Substitutions in a minibinder for enoyl-CoA hydratase

The target is enoyl-CoA hydratase from Gammaproteobacteria.

Target sequence: MATYLLTQLNEQGVLTLTLNRLDKLNAFNGAFYTELTEAFNQADTNPAVRVVILRGSENCFCAGNDMADFMNGMDFSKDQPLVQYMLALLHFSKPVIAAAAGPAVGIGTTMLMHCDLVYLADNTVLRLPFTDLAAVPEYAASLILPRMAGHQRASEMMLLADKFDAQTALEIGLANKVLPADELFAMAEKSALKLAAKAPASLRNTKKLMKAELISQIEKVIHIELAHFSTALESEESKEAVSAFMQKRKPDFSRFN

Starting minibinder: MTPKQRDNFETALQFQFHNYLMAEGYWTNEEVKALDDAKLAELGLTAEEMAAFQAEELEKYLQ

Structure prediction before any mutation:
């Protein structure tokens, strides 16, 4: 039985999901994605759950997709764990508060775009390193991030793949608050208790109305991106990027057109 | 590899990739190497063992 995700439901209806694969920096493998999917699906139908907190530790949120899984081959067909998780969170009906600290890399950043409130510790480092692997964005970041940050800021984050900090995330509207790491989870709990005291059908219907215009387009873009991602991972460019990393040398893309 | 060796290799690989991604603009190559070496030592892997495992995994990846 996998134990990557810790779950705790309190009497007020706050379900806390704690990412707990810290020995590998909370990197997501197939089993971890499956645990996340099951937790969100069960939370969606459980009337005792009013709100979800999604968190890591004070030092680590999620370092991205598991590198060993990546090298063993990735399959983005609809029944694969990564895709099931993306769709489960995208369609989740209840409020989700993300509380992130330390690294938030790849899916660790893009999943935040699909949470309802995002609190970041001041030690948070965000990165969308898709072009470093000769890949493309995921989780509809190619649609959402330019709308949120503007094309030029999104290009720093997704073309240059530059790291950005919690303050930048606040400025573009990805984060609601930036806090000291030791205050992060208390703030998330405070907001969760406020949401848990609200009328639950009103929260679900309000979230549904807020998302109604774009949710179908977001789902289409997720699949378009994954098709491009799948093609990119088979490319000679991606093979050079991974080889260079594994061999501790600079990649040479000069032969490509 | 034994299951323990496989797990240690995968842990080391994850940390090396993370350090590689985080070092851009902030760490020297010596700092990245020092972090990578420290993690290998913690896991009981030598640099030579890690390099051999990475070469084998890379060969499989490139097939």
């Amino acid at each position: 039985m996998a134990t990557y995700l810790l779950t705790q439901l309190n009497e007020q209806g706050v379900l806390t999901l704690t990412l707990n694969r810290l020995d590998k920096l909370n990197a997501f493998n197939g089993a971890f994605y499956t645990e996340l999917t099951e937790a969100f699906n069960q939370a969606d139908t459980n009337p005792a759950v009013r709100v979800v907190i999604l968190r890591g530790s004070e030092n680590c949120f999620c370092a991205g997709n598991d590198m060993a899984d990546f090298m063993n081959g990735m399959d983005f067909s609809k029944d694969q764990p990564l895709v099931q998780y993306m769709l489960a969170l995208l369609h989740f009906s209840k409020p989700v508060i993300a509380a992130a600290a330390g690294p938030a890399v790849g899916i660790g950043t893009t999943m935040l775009m699909h949470c309802d409130l995002v609190y970041l510790a001041d030690n948070t480092v965000l990165r969308l390193p898709f072009t470093d692997l000769a890949a493309v964005p995921e989780y509809a970041a190619s649609l959402i991030l330019p709308r949120m940050a503007g094309h030029q800021r999104a290009s720093e984050m997704m073309l240059l793949a530059d790291k950005f900090d919690a303050q930048t995330a606040l400025e573009i509207g990805l984060a609601n608050k930036v806090l000291p790491a030791d205050e992060l989870f208390a703030m998330a709990e405070k907001s969760a208790l406020k949401l848990a005291a609200k009328a639950p059908a009103s929260l679900r219907n309000t979230k549904k109305l807020m998302k109604a215009e774009l949710i179908s387009q977001i789902e289409k873009v997720i699949h378009i991106e994954l098709a491009h991602f799948s093609t990119a991972l088979e490319s000679e460019e991606s093979k050079e990027a991974v080889s260079a990393f594994m061999q501790k040398r600079k990649p040479d893309f000069s032969r490509f057109n | 590899m034994t299951p323990k060796q496989r797990d240690n290799f995968e842990t080391a690989l994850q940390f090396q990739f993370h350090n590689y991604l985080m070092a851009e603009g902030y760490w020297t190559n010596e700092e990245v190497k020092a972090l990578d070496d420290a993690k290998l030592a913690e896991l009981g892997l030598t640099a030579e063992e890690m390099a051999a495992f990475q070469a084998e995994e890379l060969e499989k990846y490139l097939q």

All structures and binding effects here are predictions drawn from computer-built interfaces, not measurements.

Q: What happens when the starting binder takes both L13I, in helix 1, and Y26L, in a loop?

A: Predicted binding is much weaker. Binder L13 lies against target M67, F245 and M246; isoleucine keeps the methionines but trades F245 for A68 and M71. Binder Y26 has no regular partner, whereas L26 reaches target V125. Binder Q16 also loses its hydrogen bond to target K248. Isoleucine's branch near the backbone may fit poorly, but neither substitution can be blamed alone. The starting design remains the parent.

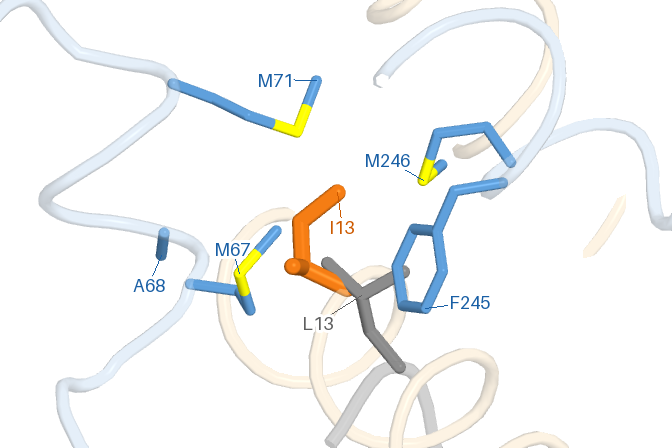
L13I beside target M67, A68, M71, F245 and M246, with the old side chain gray, the new one orange and target residues blue. Only one of the repeated predictions is pictured each time, with dashes for its possible hydrogen bonds; only those that persist from model to model count as bonds in the text.

Q: How does the loop substitution Y26I fare by itself?

A: Predicted binding is about the same, so the parent stays. Neither tyrosine nor isoleucine holds a lasting contact with the target, which probably explains why the aromatic ring can go.

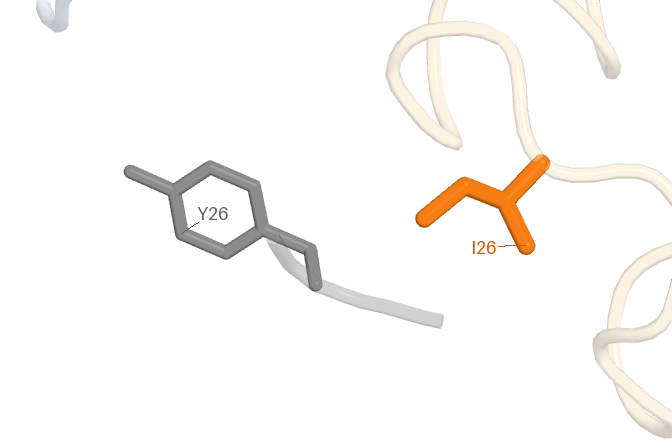
Y26I, with the old binder laid onto the new pose and no target residue near enough to draw.

Q: Q14L replaces an amide in helix 1 with a hydrocarbon. What follows?

A: The mutant is a far poorer predicted binder and is dropped. Binder Q14 rests against target K24 and A27 and hydrogen-bonds to the backbone of target M67. With leucine, the binder cannot be placed reliably. Leucine's side chain cannot form that bond, suggesting that the amide helps anchor the helix.

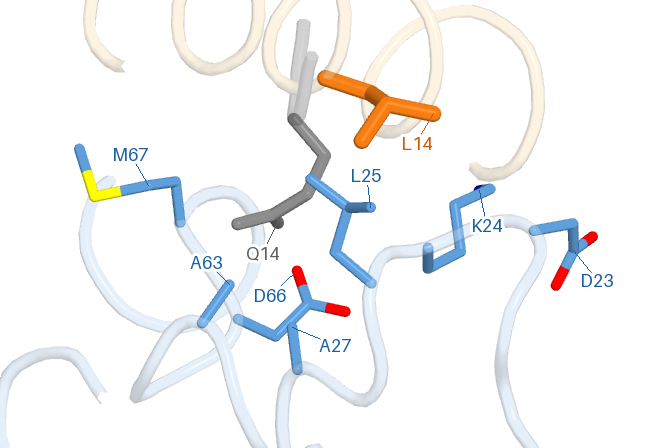
Q14L among target residues including K24, A27 and M67.

Q: What does Q5R, near the start of helix 1, do?

A: Predicted binding is stronger, and this mutant becomes the parent. Neither glutamine nor arginine touches the target consistently here. Elsewhere, binder M22 gains packing against target K163, and binder Y61 against target F70. The effect may be indirect, since contacts at position 5 do not explain it.

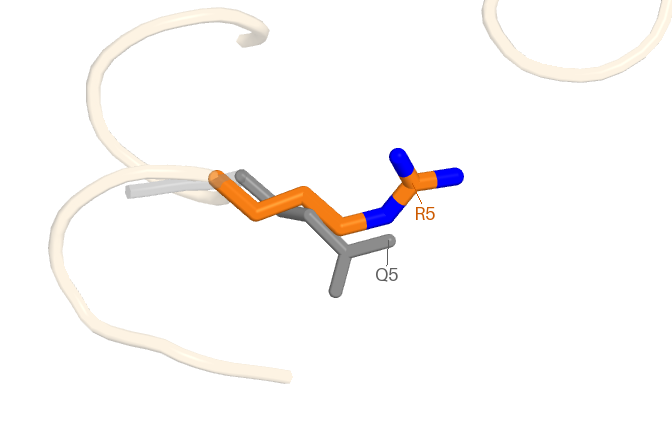
Q5R, with no target residue close enough to be shown.

Q: Suppose E24K reverses a charge in the binder's loop. Does it matter?

A: Predicted binding hardly moves, and E24 is retained. In the parent, the glutamate leans on target R127. Lysine forms a salt bridge with target D132 and a hydrogen bond to the backbone of target L160, but brings its positive charge close to that of R127. Binder M22 also stops packing against target K163. The gains and costs plausibly cancel.

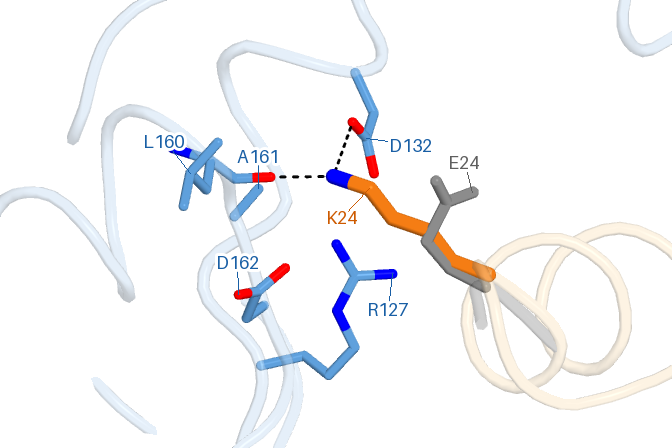
E24K with target R127, D132, L160, A161 and D162.

Q: L13W puts a large aromatic ring on helix 1. How does the mutant compare?

A: It is a poorer predicted binder, so leucine stays. Tryptophan keeps leucine's partners, target M67, F245 and M246, and adds A68 and M71. However, binder Q16 comes away from target F245, and binder Y61 from target F70. The bulky ring may win its own contacts by displacing other parts of the binder.

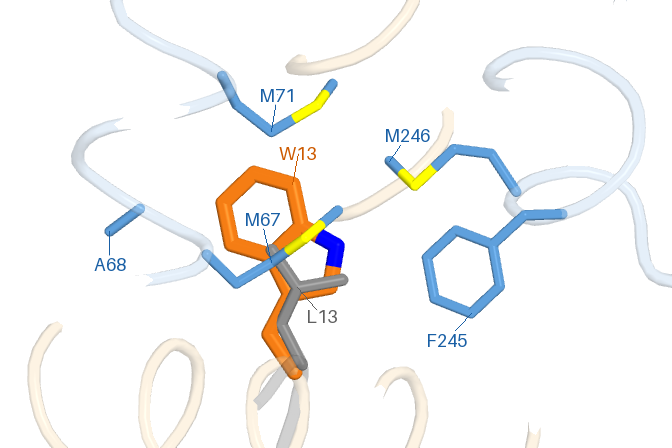
L13W against target M67, A68, M71, F245 and M246.

Q: And what about a charge at that position, with L13K?

A: Predicted binding is far weaker, and the parent is unchanged. No dependable bound arrangement emerges for the mutant. Leucine's neighbors, target M67, F245 and M246, are nonpolar, so lysine would probably have to shed water with nothing to compensate its charge.

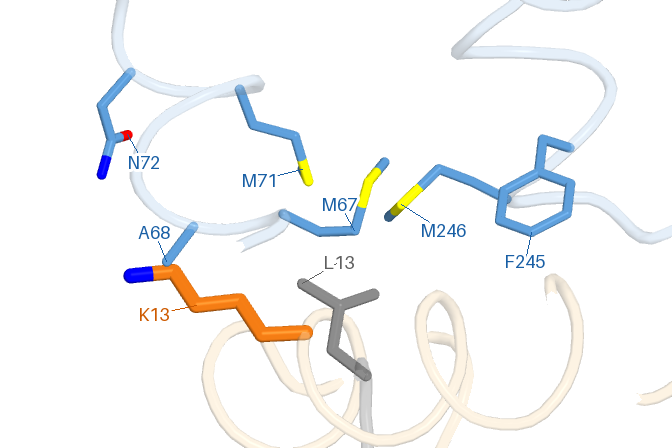
L13K amid target residues including M67, F245 and M246.

Q: Where does L21M, late in helix 1, leave the design?

A: It is level with the parent in predicted binding and is not carried forward. Both side chains sit against target P129, and the binder's backbone at this position hydrogen-bonds to target R127 either way. Nearby contacts reshuffle, but methionine appears to do the same nonpolar job as leucine.

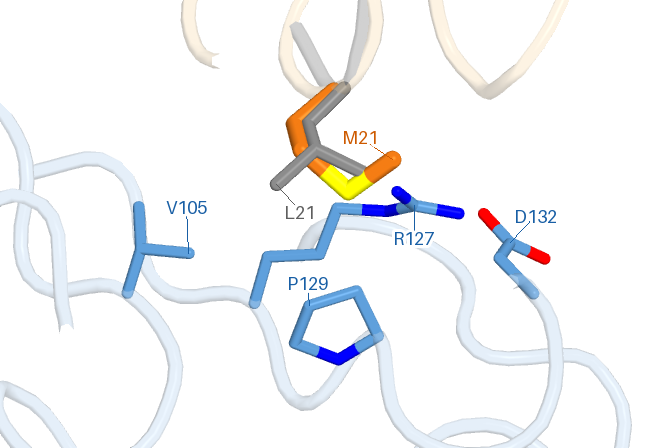
L21M near target V105, R127, P129 and D132.

Q: What comes of pairing Q14K in helix 1 with L58F in helix 3?

A: The result is a much poorer predicted binder, and neither substitution is kept. Binder K14 bonds to the backbone of target A63, giving up glutamine's contacts with target K24, A27 and M67. Binder F58 keeps target S243 and M246 while exchanging Q247 for V242. Binder E10 and L13 also lose their respective contacts with target A68 and M67. Given Q14L, losing the glutamine is a likely cause, though L58F may contribute.

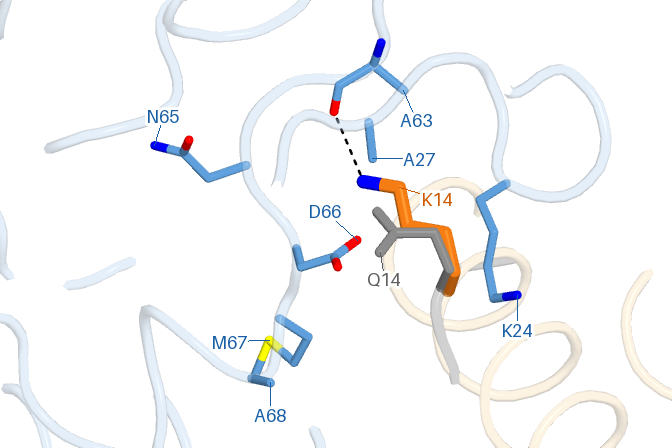
Q14K with target residues including K24, A27, A63 and M67.

Q: Q16F in helix 1 and Q54M in helix 3 both turn glutamines nonpolar. What is the effect?

A: This mutant is a better predicted binder and becomes the parent, with Q5R still in place. Binder Q16 touches target F245 and hydrogen-bonds to target K248; phenylalanine gives up the bond and packs against both. Binder Q54 meets target M246, and methionine extends that contact to F245. Farther off, binder M22 gains target V105 and V125, and binder E24 leaves target R127 for a salt bridge with target K163. Nonpolar side chains plausibly cover the greasy F245 and M246 surface better than amides do, although the credit belongs to the pair.

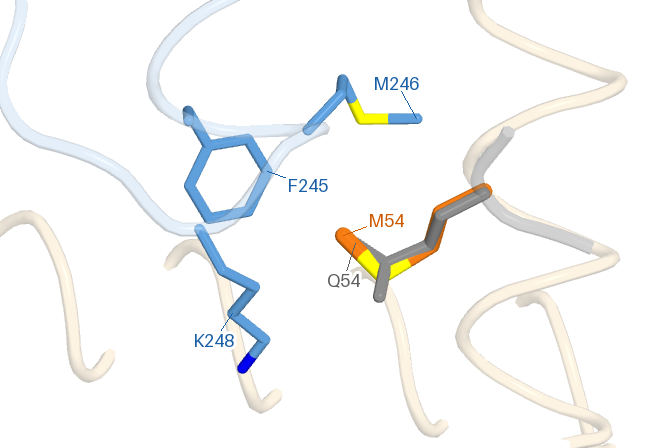
Q54M next to target F245, M246 and K248.

Q: How does the new parent respond to M22F, at the end of helix 1?

A: Predicted binding is essentially unchanged, so methionine stays. Phenylalanine touches the same target residues, V105, V125, R127 and K163, and the hydrogen bond from the binder's backbone to K163 persists. This site seems to accept either a flexible chain or a ring.

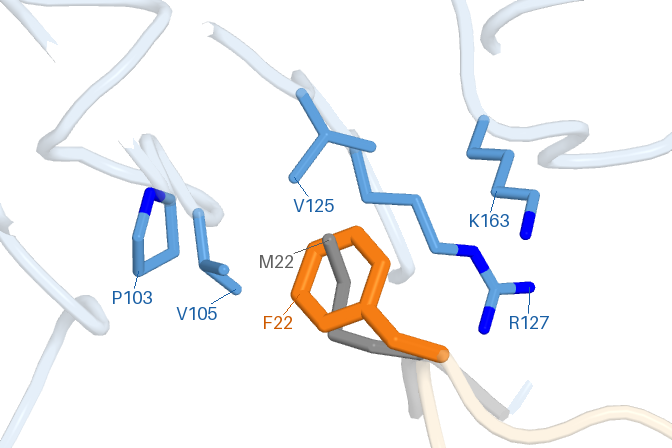
M22F alongside target P103, V105, V125, R127 and K163.

Q: What if helix 3 takes M54K?

A: Predicted binding is weaker, and M54 is kept. Methionine covers target F245 and M246. Lysine still touches M246 and even hydrogen-bonds to its backbone, but loses F245 and sits near the positive target K248. Binder F16 also loses its contact with K248. Repulsion and lost packing probably outweigh the new bond.

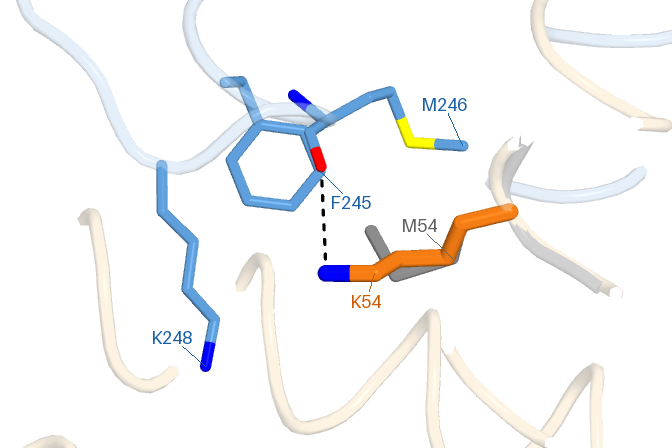
M54K next to target F245, M246 and K248.

Q: H18W enlarges a ring in helix 1. What does that bring?

A: The mutant is a comparable predicted binder, and the parent stands. Histidine lies against target L25 and P103, and tryptophan adds V105. Meanwhile binder M22 loses target V105 and R127, and binder E24 loses its salt bridge to target K163. The larger ring may simply redistribute the packing.

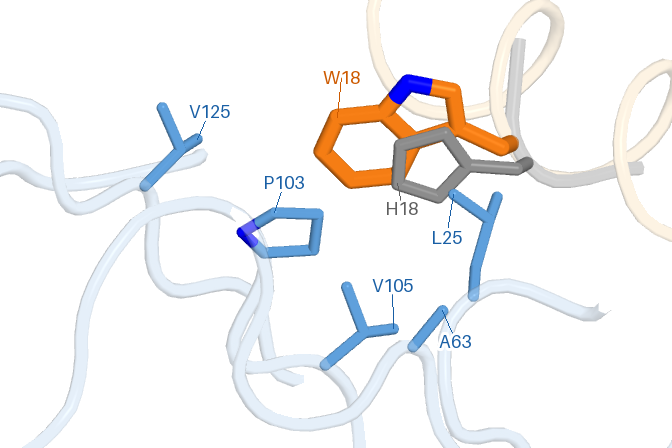
H18W with target L25, A63, P103, V105 and V125.

Q: E57Q removes a negative charge from helix 3. What is the outcome?

A: There is no appreciable change in predicted binding, and E57 remains. Glutamate only grazes target M71, N72 and M246, and glutamine just brushes the same methionines. At the rim of the interface, this charge seems to count for little.

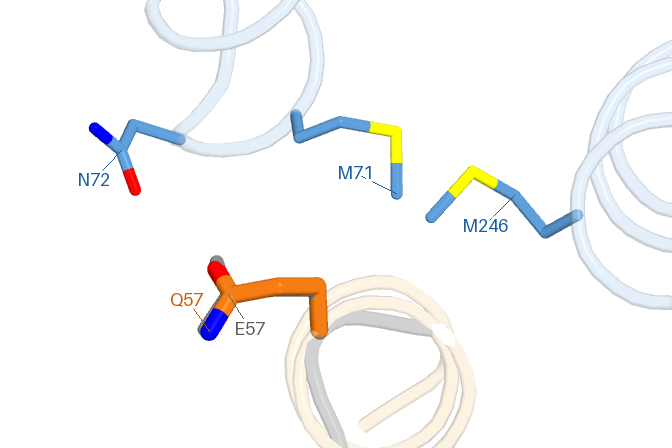
E57Q near target M71, N72 and M246.

Q: How do Q14K and F17M behave together in helix 1?

A: Predicted binding is much weaker, and the pair is set aside. Binder M17 keeps phenylalanine's partners, target M67, L133 and F245. Binder K14 touches target A27 and A63 and bonds to the backbones of A63 and N65, losing glutamine's hold on target K24 and M67. The binder shifts, and its T11 no longer hydrogen-bonds to target K24. The longer lysine may draw the helix out of place, consistent with the other Q14 mutants, but a cost from F17M cannot be excluded.

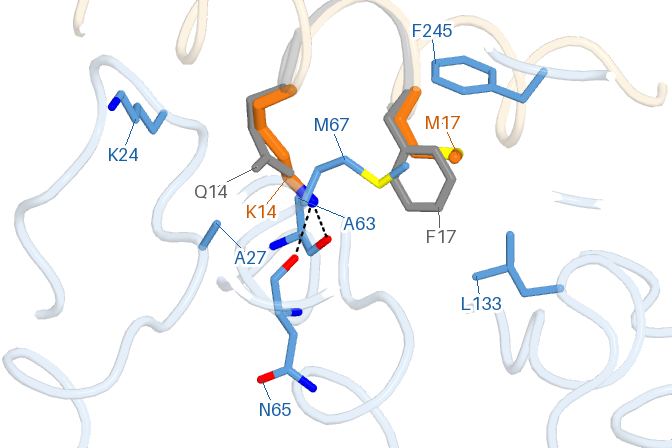
Q14K and F17M with target K24, A27, A63, N65, M67, L133 and F245.

The best design overall carries Q5R, Q16F and Q54M, and it is a far better predicted binder than the starting design, with a confidently modelled interface.

Final sequence: MTPKRRDNFETALQFFFHNYLMAEGYWTNEEVKALDDAKLAELGLTAEEMAAFMAEELEKYLQ

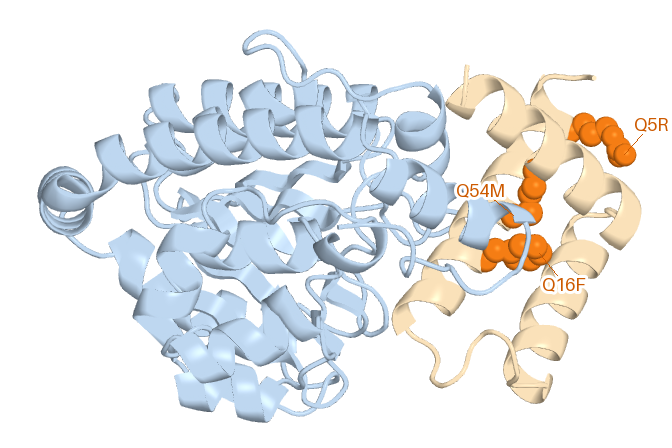
The whole final complex, with the target pale blue, the binder pale orange and the side chains changed by Q5R, Q16F and Q54M as orange spheres.

The predictions favor a binder that covers target M67, F245 and M246 with well-fitted nonpolar side chains. That means leucine at binder position 13, and phenylalanine at 16 together with methionine at 54. Binder F17, Y20 and L58 share this surface, though their individual importance is untested. Beside it, the predictions favor glutamine at binder position 14, bonded to the backbone of target M67. Arginine at position 5 is also favored, for reasons the contacts leave open.

Binder positions 18, 21 and 22 meet the target around P103, V105, V125 and P129, and tolerate the aromatic or nonpolar replacements tried without predicted gain. Binder positions 24, 26 and 57 are similarly forgiving. The changes to avoid are lysine at binder position 13 or 54, tryptophan at 13, and the loss of Q14. On this target, an added contact or hydrogen bond is no assurance of stronger predicted binding when it disturbs neighboring packing or brings like charges together.